A glycine just past the end of a β-strand, with no side chain to shield its backbone, was the most distinctive residue at this site. It belonged to the target, a nucleotidyl transferase domain-containing protein from Nitrososphaerota. Every structure and binding change here was computed, not measured.

Target: MQYSIEKTPLGTAGAIKKALKKISGKSFIVINGDIITNLNLKKITNKPNCIAAIELRTKFGTMKINKNKIVRFNEKTDVENIWMNPGVYHLDASIGKILPRKGSLEGLIFPKLVKKNLLSTIKFKNVLWHSIDSHKDIEICSNDMKSKKYSKYFKK

Starting minibinder, the first baseline: MVELYFLEDTEPEFKERITKLVKELVEKYGKVDVAVFDKGKKGKTVAIIVKDPEIGADVIIILN

Predicted starting complex, target first:
């Protein structure tokens, strides 16, 4: 063994396992906290175990190519029929029985649930989602939130 | 009515910043549907438990 696994961070699985002590109910929602989104959490609360899905967005348009021919040209940045994990889940509290003390929920547990056909999804379209990695990302997201394009998502 | 719980090893300054942010979001939007959280200390996993009866389930926010 070239390194010790015992020094690794809790990860998403470990954090959830600890947090389950404070959960009151048979299920709970998980959000990756380094994102900005207006996903309607109530739409995902119907049945666990469930992962929200949003359309993959690219910086540029996409093409479908067969040999040396372009057979589809898509100017839109939303990529049809490719679904991205936005980091929003609805999980049954019983998942705690299979969570490791440390490790990745997404890397270790979700693949097992998929293989057993025990993980469903709800698709969301036309939602705001941004990953926040830096101060520049925060500034870009703040401008988007103030813009006419997104203002309707933040009014109450 | 929104209650926050942090894991035991969460830094006090971070708890205070997140608590302030959540209060501002609730005051402005009436709920916590849009979350903007600064990442915690790199290499550390932090979890925040939000109890909001309007959502219908407890929410765990994870910062990796």
């Amino acid at each position: 063994m070239q390194y010790s696994i015992e020094k690794t961070p809790l990860g998403t699985a470990g954090a959830i396992k600890k947090a389950l002590k404070k959960i009151s109910g048979k299920s709970f929602i998980v959000i990756n906290g380094d994102i900005i989104t207006n996903l309607n959490l109530k739409k995902i609360t119907n049945k666990p175990n469930c992962i929200a899905a949003i359309e993959l967005r690219t910086k540029f348009g996409t093409m479908k190519i067969n040999k040396n021919k372009i057979v589809r040209f898509n100017e839109k940045t939303d990529v049809e029929n490719i679904w991205m994990n936005p980091g929003v889940y609805h999980l049954d509290a019983s998942i705690g029985k299979i969570l490791p003390r440390k490790g990745s929920l997404e890397g270790l547990i979700f693949p097992k649930l998929v293989k057993k056909n025990l993980l469903s999804t709800i698709k969301f379209k036309n939602v705001l989602w941004h990953s926040i990695d830096s101060h520049k990302d925060i500034e870009i997201c703040s401008n988007d939130m103030k813009s006419k394009k997104y203002s309707k998502y933040f009014k109450k | 009515m929104v209650e926050l719980y942090f894991l035991e090893d969460t830094e006090p300054e971070f708890k205070e910043r997140i608590t302030k942010l959540v209060k501002e979001l609730v005051e402005k939007y009436g709920k916590v549907d849009v979350a903007v959280f600064d990442k915690g200390k790199k290499g550390k996993t932090v979890a925040i438990i939000v109890k909001d009866p309007e959502i219908g389930a407890d929410v765990i926010i994870i910062l990796n």

That glycine was Gly33. The binder's third strand paired with the target's backbone at Ile29, Ile31 and Gly33, while its second strand met the helix bearing target Ala19 and Lys22. All mutations were in the binder.

## Variant 1: Ile49 and the loops

Per the model, p.Leu7Ser, p.Val36Asp, p.Ile49Pro and p.Glu54Asp together probably lowered affinity. Leu7, Val36 and Ile49 had rested against target Lys18, Ile36 and Ala19/Lys22, respectively. The variant could not be placed reliably, perhaps because it lost hydrophobic surface and proline disrupted the second strand.

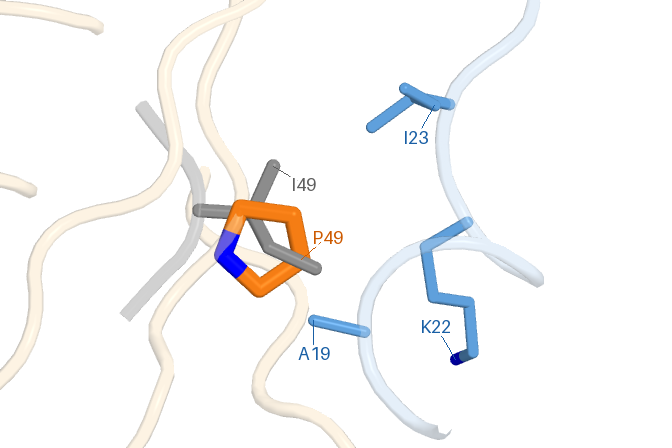
Binder p.Ile49Pro near target Ala19, Lys22 and Ile23, with the old side chain gray, the new one orange and target residues blue. Each close-up shows one of several predicted models, with close polar atoms joined by dashes; the text counts only contacts that most of the models share.

## Variant 2: Val34

When p.Val34Asn was introduced, predicted binding improved. This loop position traded contact with target Asn38 for Phe154, and binder Asp33 reached target Leu41. A polar amide may have suited the loop better than valine. The variant became the baseline.

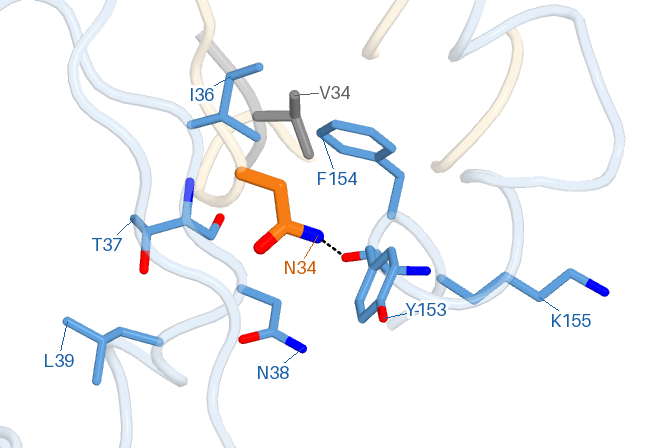
Binder p.Val34Asn near target Ile36, Asn38 and Phe154.

## Variant 3: Ile62 and other positions

With p.Glu8Tyr, p.Tyr29Gln, p.Ile49Val and p.Ile62Phe, modelled binding trailed the baseline badly. No dependable pose emerged. Glu8 had formed a salt bridge with target Lys18, which tyrosine cannot do. Ile62, on the third strand, had nestled among target Thr12, Ala15, Ile16 and Val30, where a ring may have been too bulky.

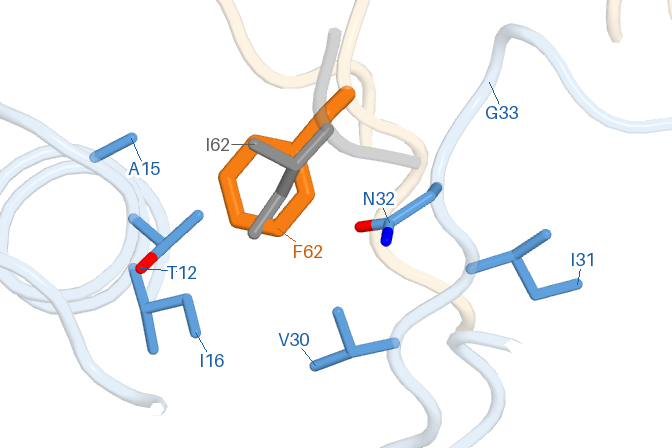
Binder p.Ile62Phe near target Thr12, Ala15, Ile16 and Val30.

## Variant 4: Larger side chains

Following p.Leu25Phe, p.Lys39Asn, p.Ala57Trp and p.Ile61Phe, the binder was predicted to bind much more weakly. Aromatics replaced Leu25, Ala57 and Ile61, which had touched target Met145, Ile29 and Ile31, respectively. Crowding was plausible, but the pose was too uncertain to tell.

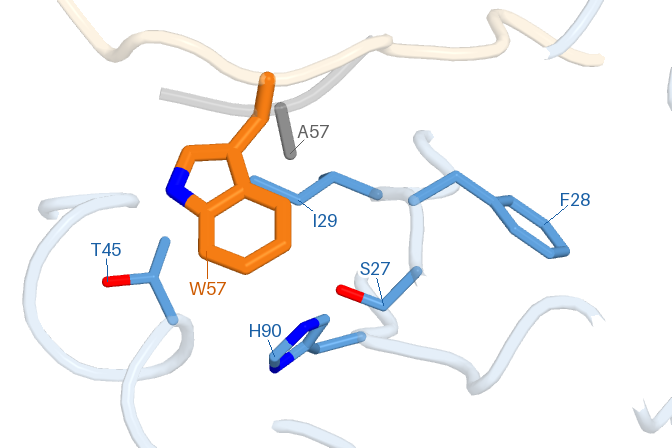
Binder p.Ala57Trp near target Ser27, Ile29 and His90.

## Variant 5: Lys31

Against the baseline, the p.Lys31Pro variant lost on predicted affinity. Neither residue at this loop position held the target steadily. Binder Lys39 gained a salt bridge to target Asp133, but Asn34 left target Phe154 and Thr45 left target Leu10. Proline may have acted indirectly by constraining the loop.

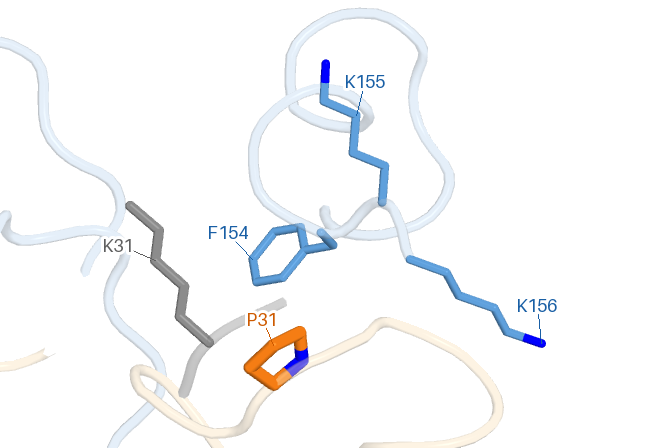
Binder p.Lys31Pro near target Phe154, Lys155 and Lys156.

## Variant 6: Asp33 and Ala57

Under p.Asp33Phe, p.Val46Thr, p.Pro53Glu and p.Ala57Glu, computed affinity went up. In a shifted pose, Phe33 lay against target Thr37 and Asn38 instead of Leu41. Glu57, in the loop before the third strand, kept alanine's contact with target Ile29 and added hydrogen bonds to Ser27 and His90. Thr46 and Glu53 made little or no contact. The new bonds were a plausible but unisolated cause, and all four mutations were carried forward.

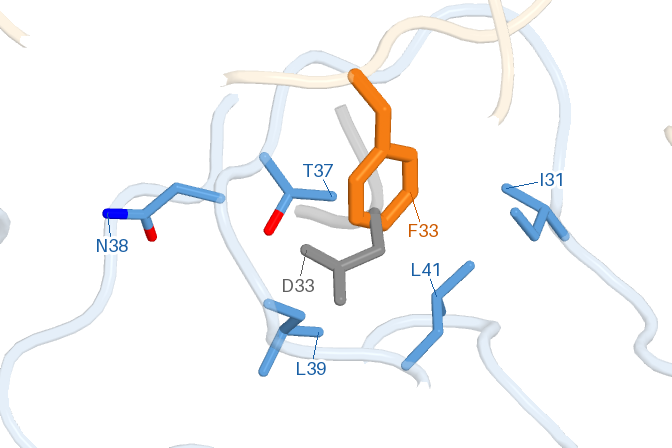
Binder p.Asp33Phe near target Thr37, Asn38 and Leu41, with the old binder laid onto the new pose.

## Variant 7: Lys42

According to the model, p.Lys42Asp probably left affinity about unchanged. This loop position had no lasting contact with either charge. The pose moved, bringing binder Tyr5 and Leu7 onto the target's helix at Lys18, Ala19 and Lys22, while Glu11 and Glu13 left target His135. The baseline stayed.

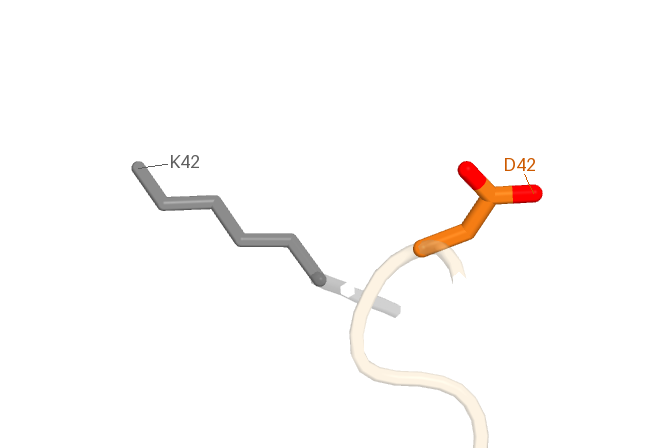
Binder p.Lys42Asp, with no target residue close enough to draw.

## Variant 8: Phe33 and loop 40–42

When p.Phe33Lys, p.Gly40Pro, p.Lys41Pro and p.Lys42Asp were introduced, predicted binding improved greatly. Lys33 gave up target Thr37 and Asn38 and only brushed Lys155 and Lys156, while positions 40–42 still made no steady contact. Tyr5 and Leu7 moved onto the target's helix, but they had also done so in variant 7, so contacts did not explain the gain. The prolines may have stiffened the loop. This became the baseline.

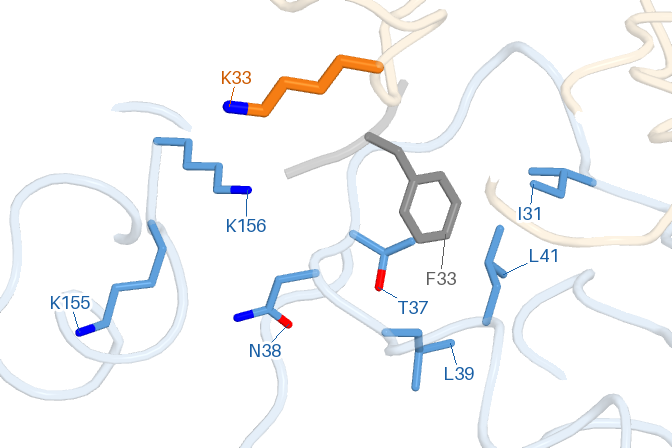
Binder p.Phe33Lys near target Thr37, Asn38, Lys155 and Lys156.

## Variant 9: Leu7 and Glu57

With p.Phe6Lys, p.Leu7Phe, p.Glu57Trp and p.Asn64Asp, modelled binding fell far behind the baseline. No reliable complex was found. Leu7 had fitted against target Ala15, Lys18 and Ala19, and Glu57 had bonded to target Ser27 and His90. Rings may have fitted poorly at either position.

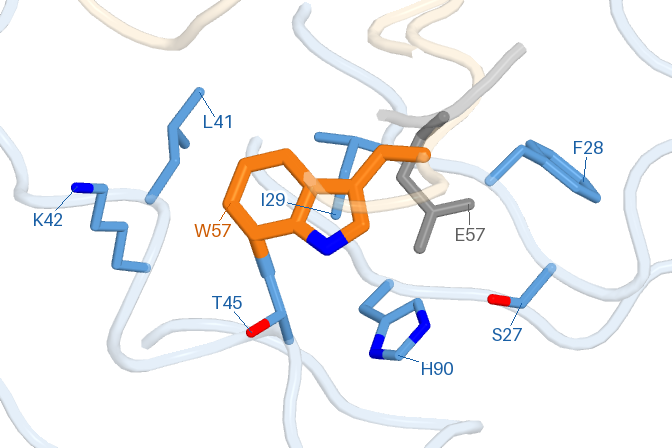
Binder p.Glu57Trp near target Ser27, Thr45 and His90.

## Variant 10: Lys51 and Glu57

Following p.Ile49Val, p.Lys51Asp, p.Glu57Ala and p.Ile61Val, the binder was expected to bind much more weakly. On the second strand, Val49 kept target Ala19 but lost Lys22, and Asp51 lost lysine's hydrogen bond to that residue's backbone. Ala57 could not bond to target Ser27 or His90. The shorter side chains apparently lacked the reach.

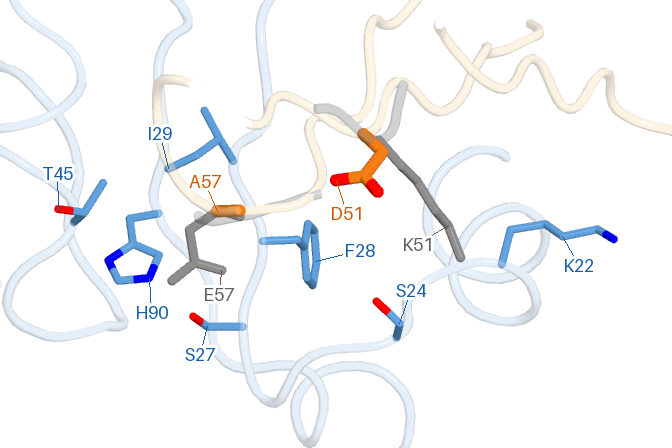
Binder p.Glu57Ala and p.Lys51Asp near target Lys22, Ser27 and His90.

## Variant 11: Tyr29, Val36 and Glu57

Against the baseline, the variant with p.Tyr29Met, p.Val36Leu, p.Asp42Pro and p.Glu57Ser lost heavily on predicted affinity. Met29, in the binder's helix, gained target Asn38, Leu128 and Phe154, but Leu36 exchanged target Ile36 and Ile132 for a backbone bond to Gly33. Ser57, though polar, lost the bonds to target Ser27 and His90, suggesting that length mattered too.

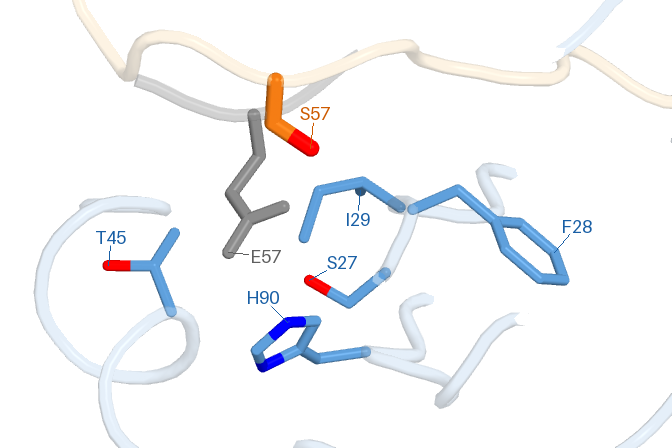
Binder p.Glu57Ser near target Ser27, Ile29 and His90.

## Variant 12: Asn34 and Ile62

Under p.Asp9Asn, p.Asn34Val, p.Asp42Leu and p.Ile62Thr, computed affinity went down sharply. Asn34 had by now been hydrogen-bonding to the backbone of target Ile35 and Thr37, which valine's side chain could not do. Thr62 kept the strand pairing and bonded to target Asn32 but lost Val30, probably a poor trade in a hydrophobic spot.

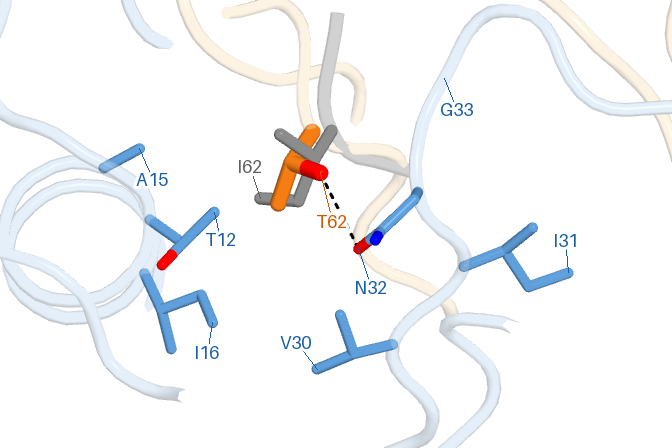
Binder p.Ile62Thr near target Ile16, Val30 and Asn32.

## Variant 13: Lys51 and Ile62

Per the model, p.Phe6His, p.Lys51Tyr, p.Glu54Arg and p.Ile62Ala probably lowered affinity considerably. Tyr51 lost the bond to the backbone of target Lys22. Ala62 retained its backbone bonds but no longer reached target Ile16 or Val30, suggesting that strand pairing needed side-chain support.

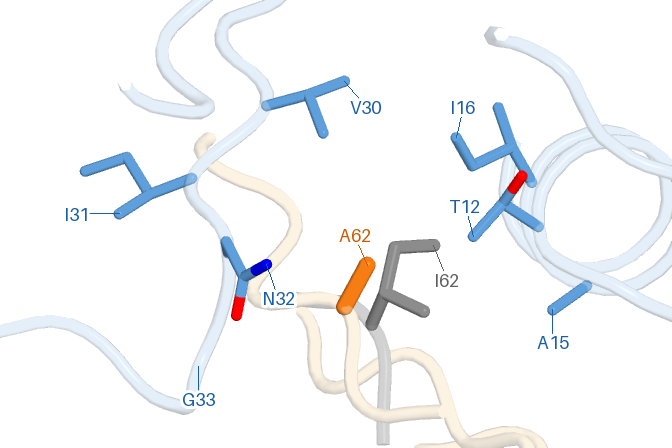
Binder p.Ile62Ala near target Ile16, Val30 and Gly33.

## Variant 14: Asp58 and Ile60

When p.Tyr5Trp, p.Ile49Leu, p.Asp58Ile and p.Ile60Trp were introduced, predicted binding declined steeply. Trp5 covered more of the target's helix, but Ile58 lost aspartate's bonds to target Ser24, and Trp60 left the pocket of target Ile16, Ala19, Ile23 and Phe28. Both positions lost their original backbone pairing. Tryptophan was probably too large for that pocket.

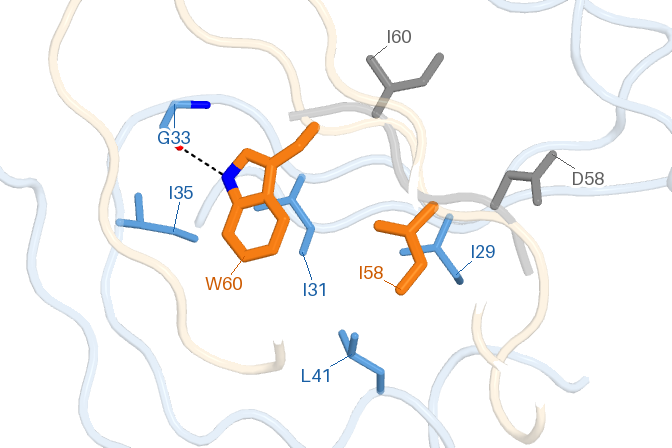
Binder p.Ile60Trp and p.Asp58Ile near target Ile29, Ile31 and Gly33, with the old binder laid onto the new pose.

## Variant 15: Along the third strand

With p.Glu57Tyr, p.Ile60Val, p.Ile61Glu and p.Asn64Asp, modelled binding lagged far behind the baseline. The pose was unresolved. Tyr57 removed the carboxylate that had bonded to target Ser27 and His90, Val60 may have underfilled its pocket, and Glu61 put charge where isoleucine had grazed target Ile31.

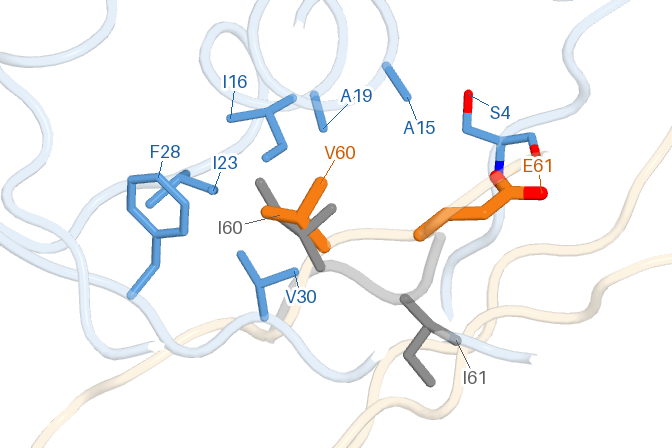
Binder p.Ile60Val and p.Ile61Glu, with target Ile16, Ala19, Ile23 and Phe28.

## Variant 16: Ile61

Following p.Ile61Arg alone, the binder was predicted to bind much more weakly. Isoleucine had only skimmed target Ile31, Asn32 and Gly33, and arginine skimmed just Ile31. Tyr5 and Leu7 left the target's helix as the pose shifted. Such light contacts hardly explained the loss; isoleucine may have been supporting the binder's own strand.

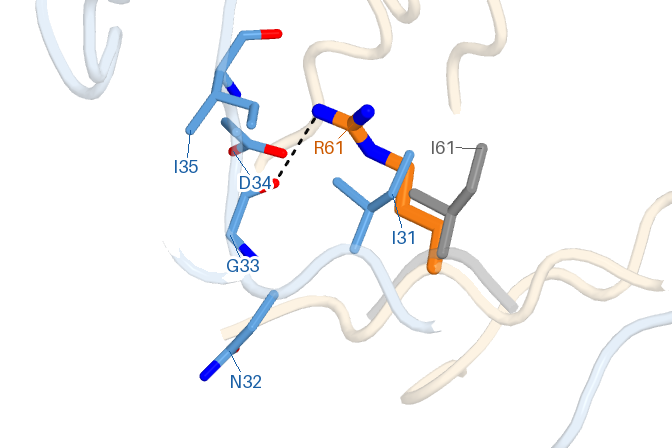
Binder p.Ile61Arg near target Ile31, Asn32 and Gly33.

## Variant 17: Asn34, Ile49 and Glu57

Against the baseline, the variant with p.Asn34Val, p.Pro41Glu, p.Ile49Pro and p.Glu57Lys lost by a wide margin on computed affinity. Val34 kept target Ile36 but lost its hydrogen bonds, Pro49 slid from target Ala19 and Lys22 to Ile23, and Lys57 held no steady contact. Lost polar anchors and a disturbed strand may both have contributed.

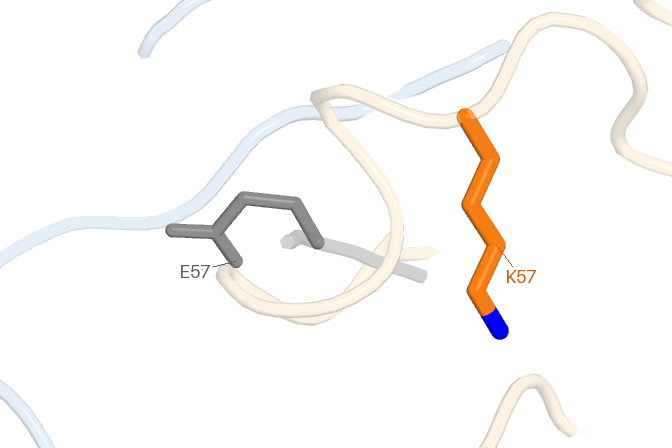
Binder p.Glu57Lys, with the old binder laid onto the new pose and no target residue close enough to draw.

## The resulting design

Variant 8 was best overall, with a confidently modelled interface and far stronger predicted binding than the start. It carried p.Asp33Lys, p.Val34Asn, p.Gly40Pro, p.Lys41Pro, p.Lys42Asp, p.Val46Thr, p.Pro53Glu and p.Ala57Glu.

Final sequence: MVELYFLEDTEPEFKERITKLVKELVEKYGKVKNAVFDKPPDGKTTAIIVKDEEIGEDVIIILN

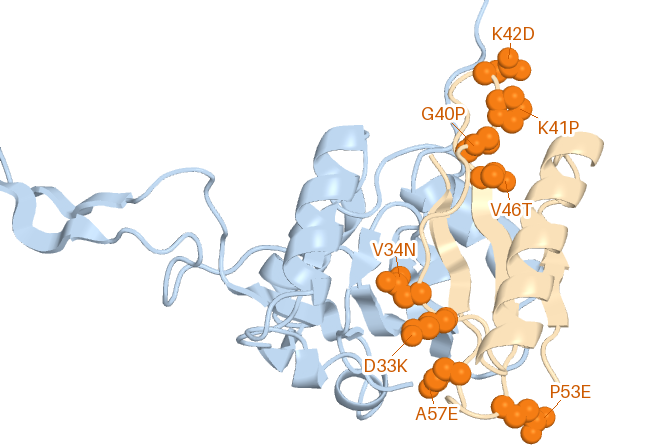
The final complex, with the target pale blue, the binder pale orange and side chains that differ from the start as orange spheres.

The predictions favored a binder strand paired with target Ile29, Ile31 and Gly33, with medium-sized, branched hydrophobic side chains at positions 59–62. Binder Ile60 and Ile62 filled the space between the target's strand and helix, while Tyr5, Leu7 and Ile49 covered that helix.

Around this core, they favored polar side chains with suitable reach: Glu57 for target Ser27 and His90, Asp58 for Ser24, Lys51 for the Lys22 backbone and Asn34 for the backbone of Ile35 and Thr37. The binder's Pro40–Pro41 loop was worth keeping, though its contribution was never isolated.

The clearest thing to avoid was arginine at binder position 61. Rings or smaller residues at 60 and 62, proline at 49 and replacements for Glu57 were also disfavored, but only in combination with other mutations. Proline at 31 lowered predicted affinity by itself, so even positions without steady target contact called for care.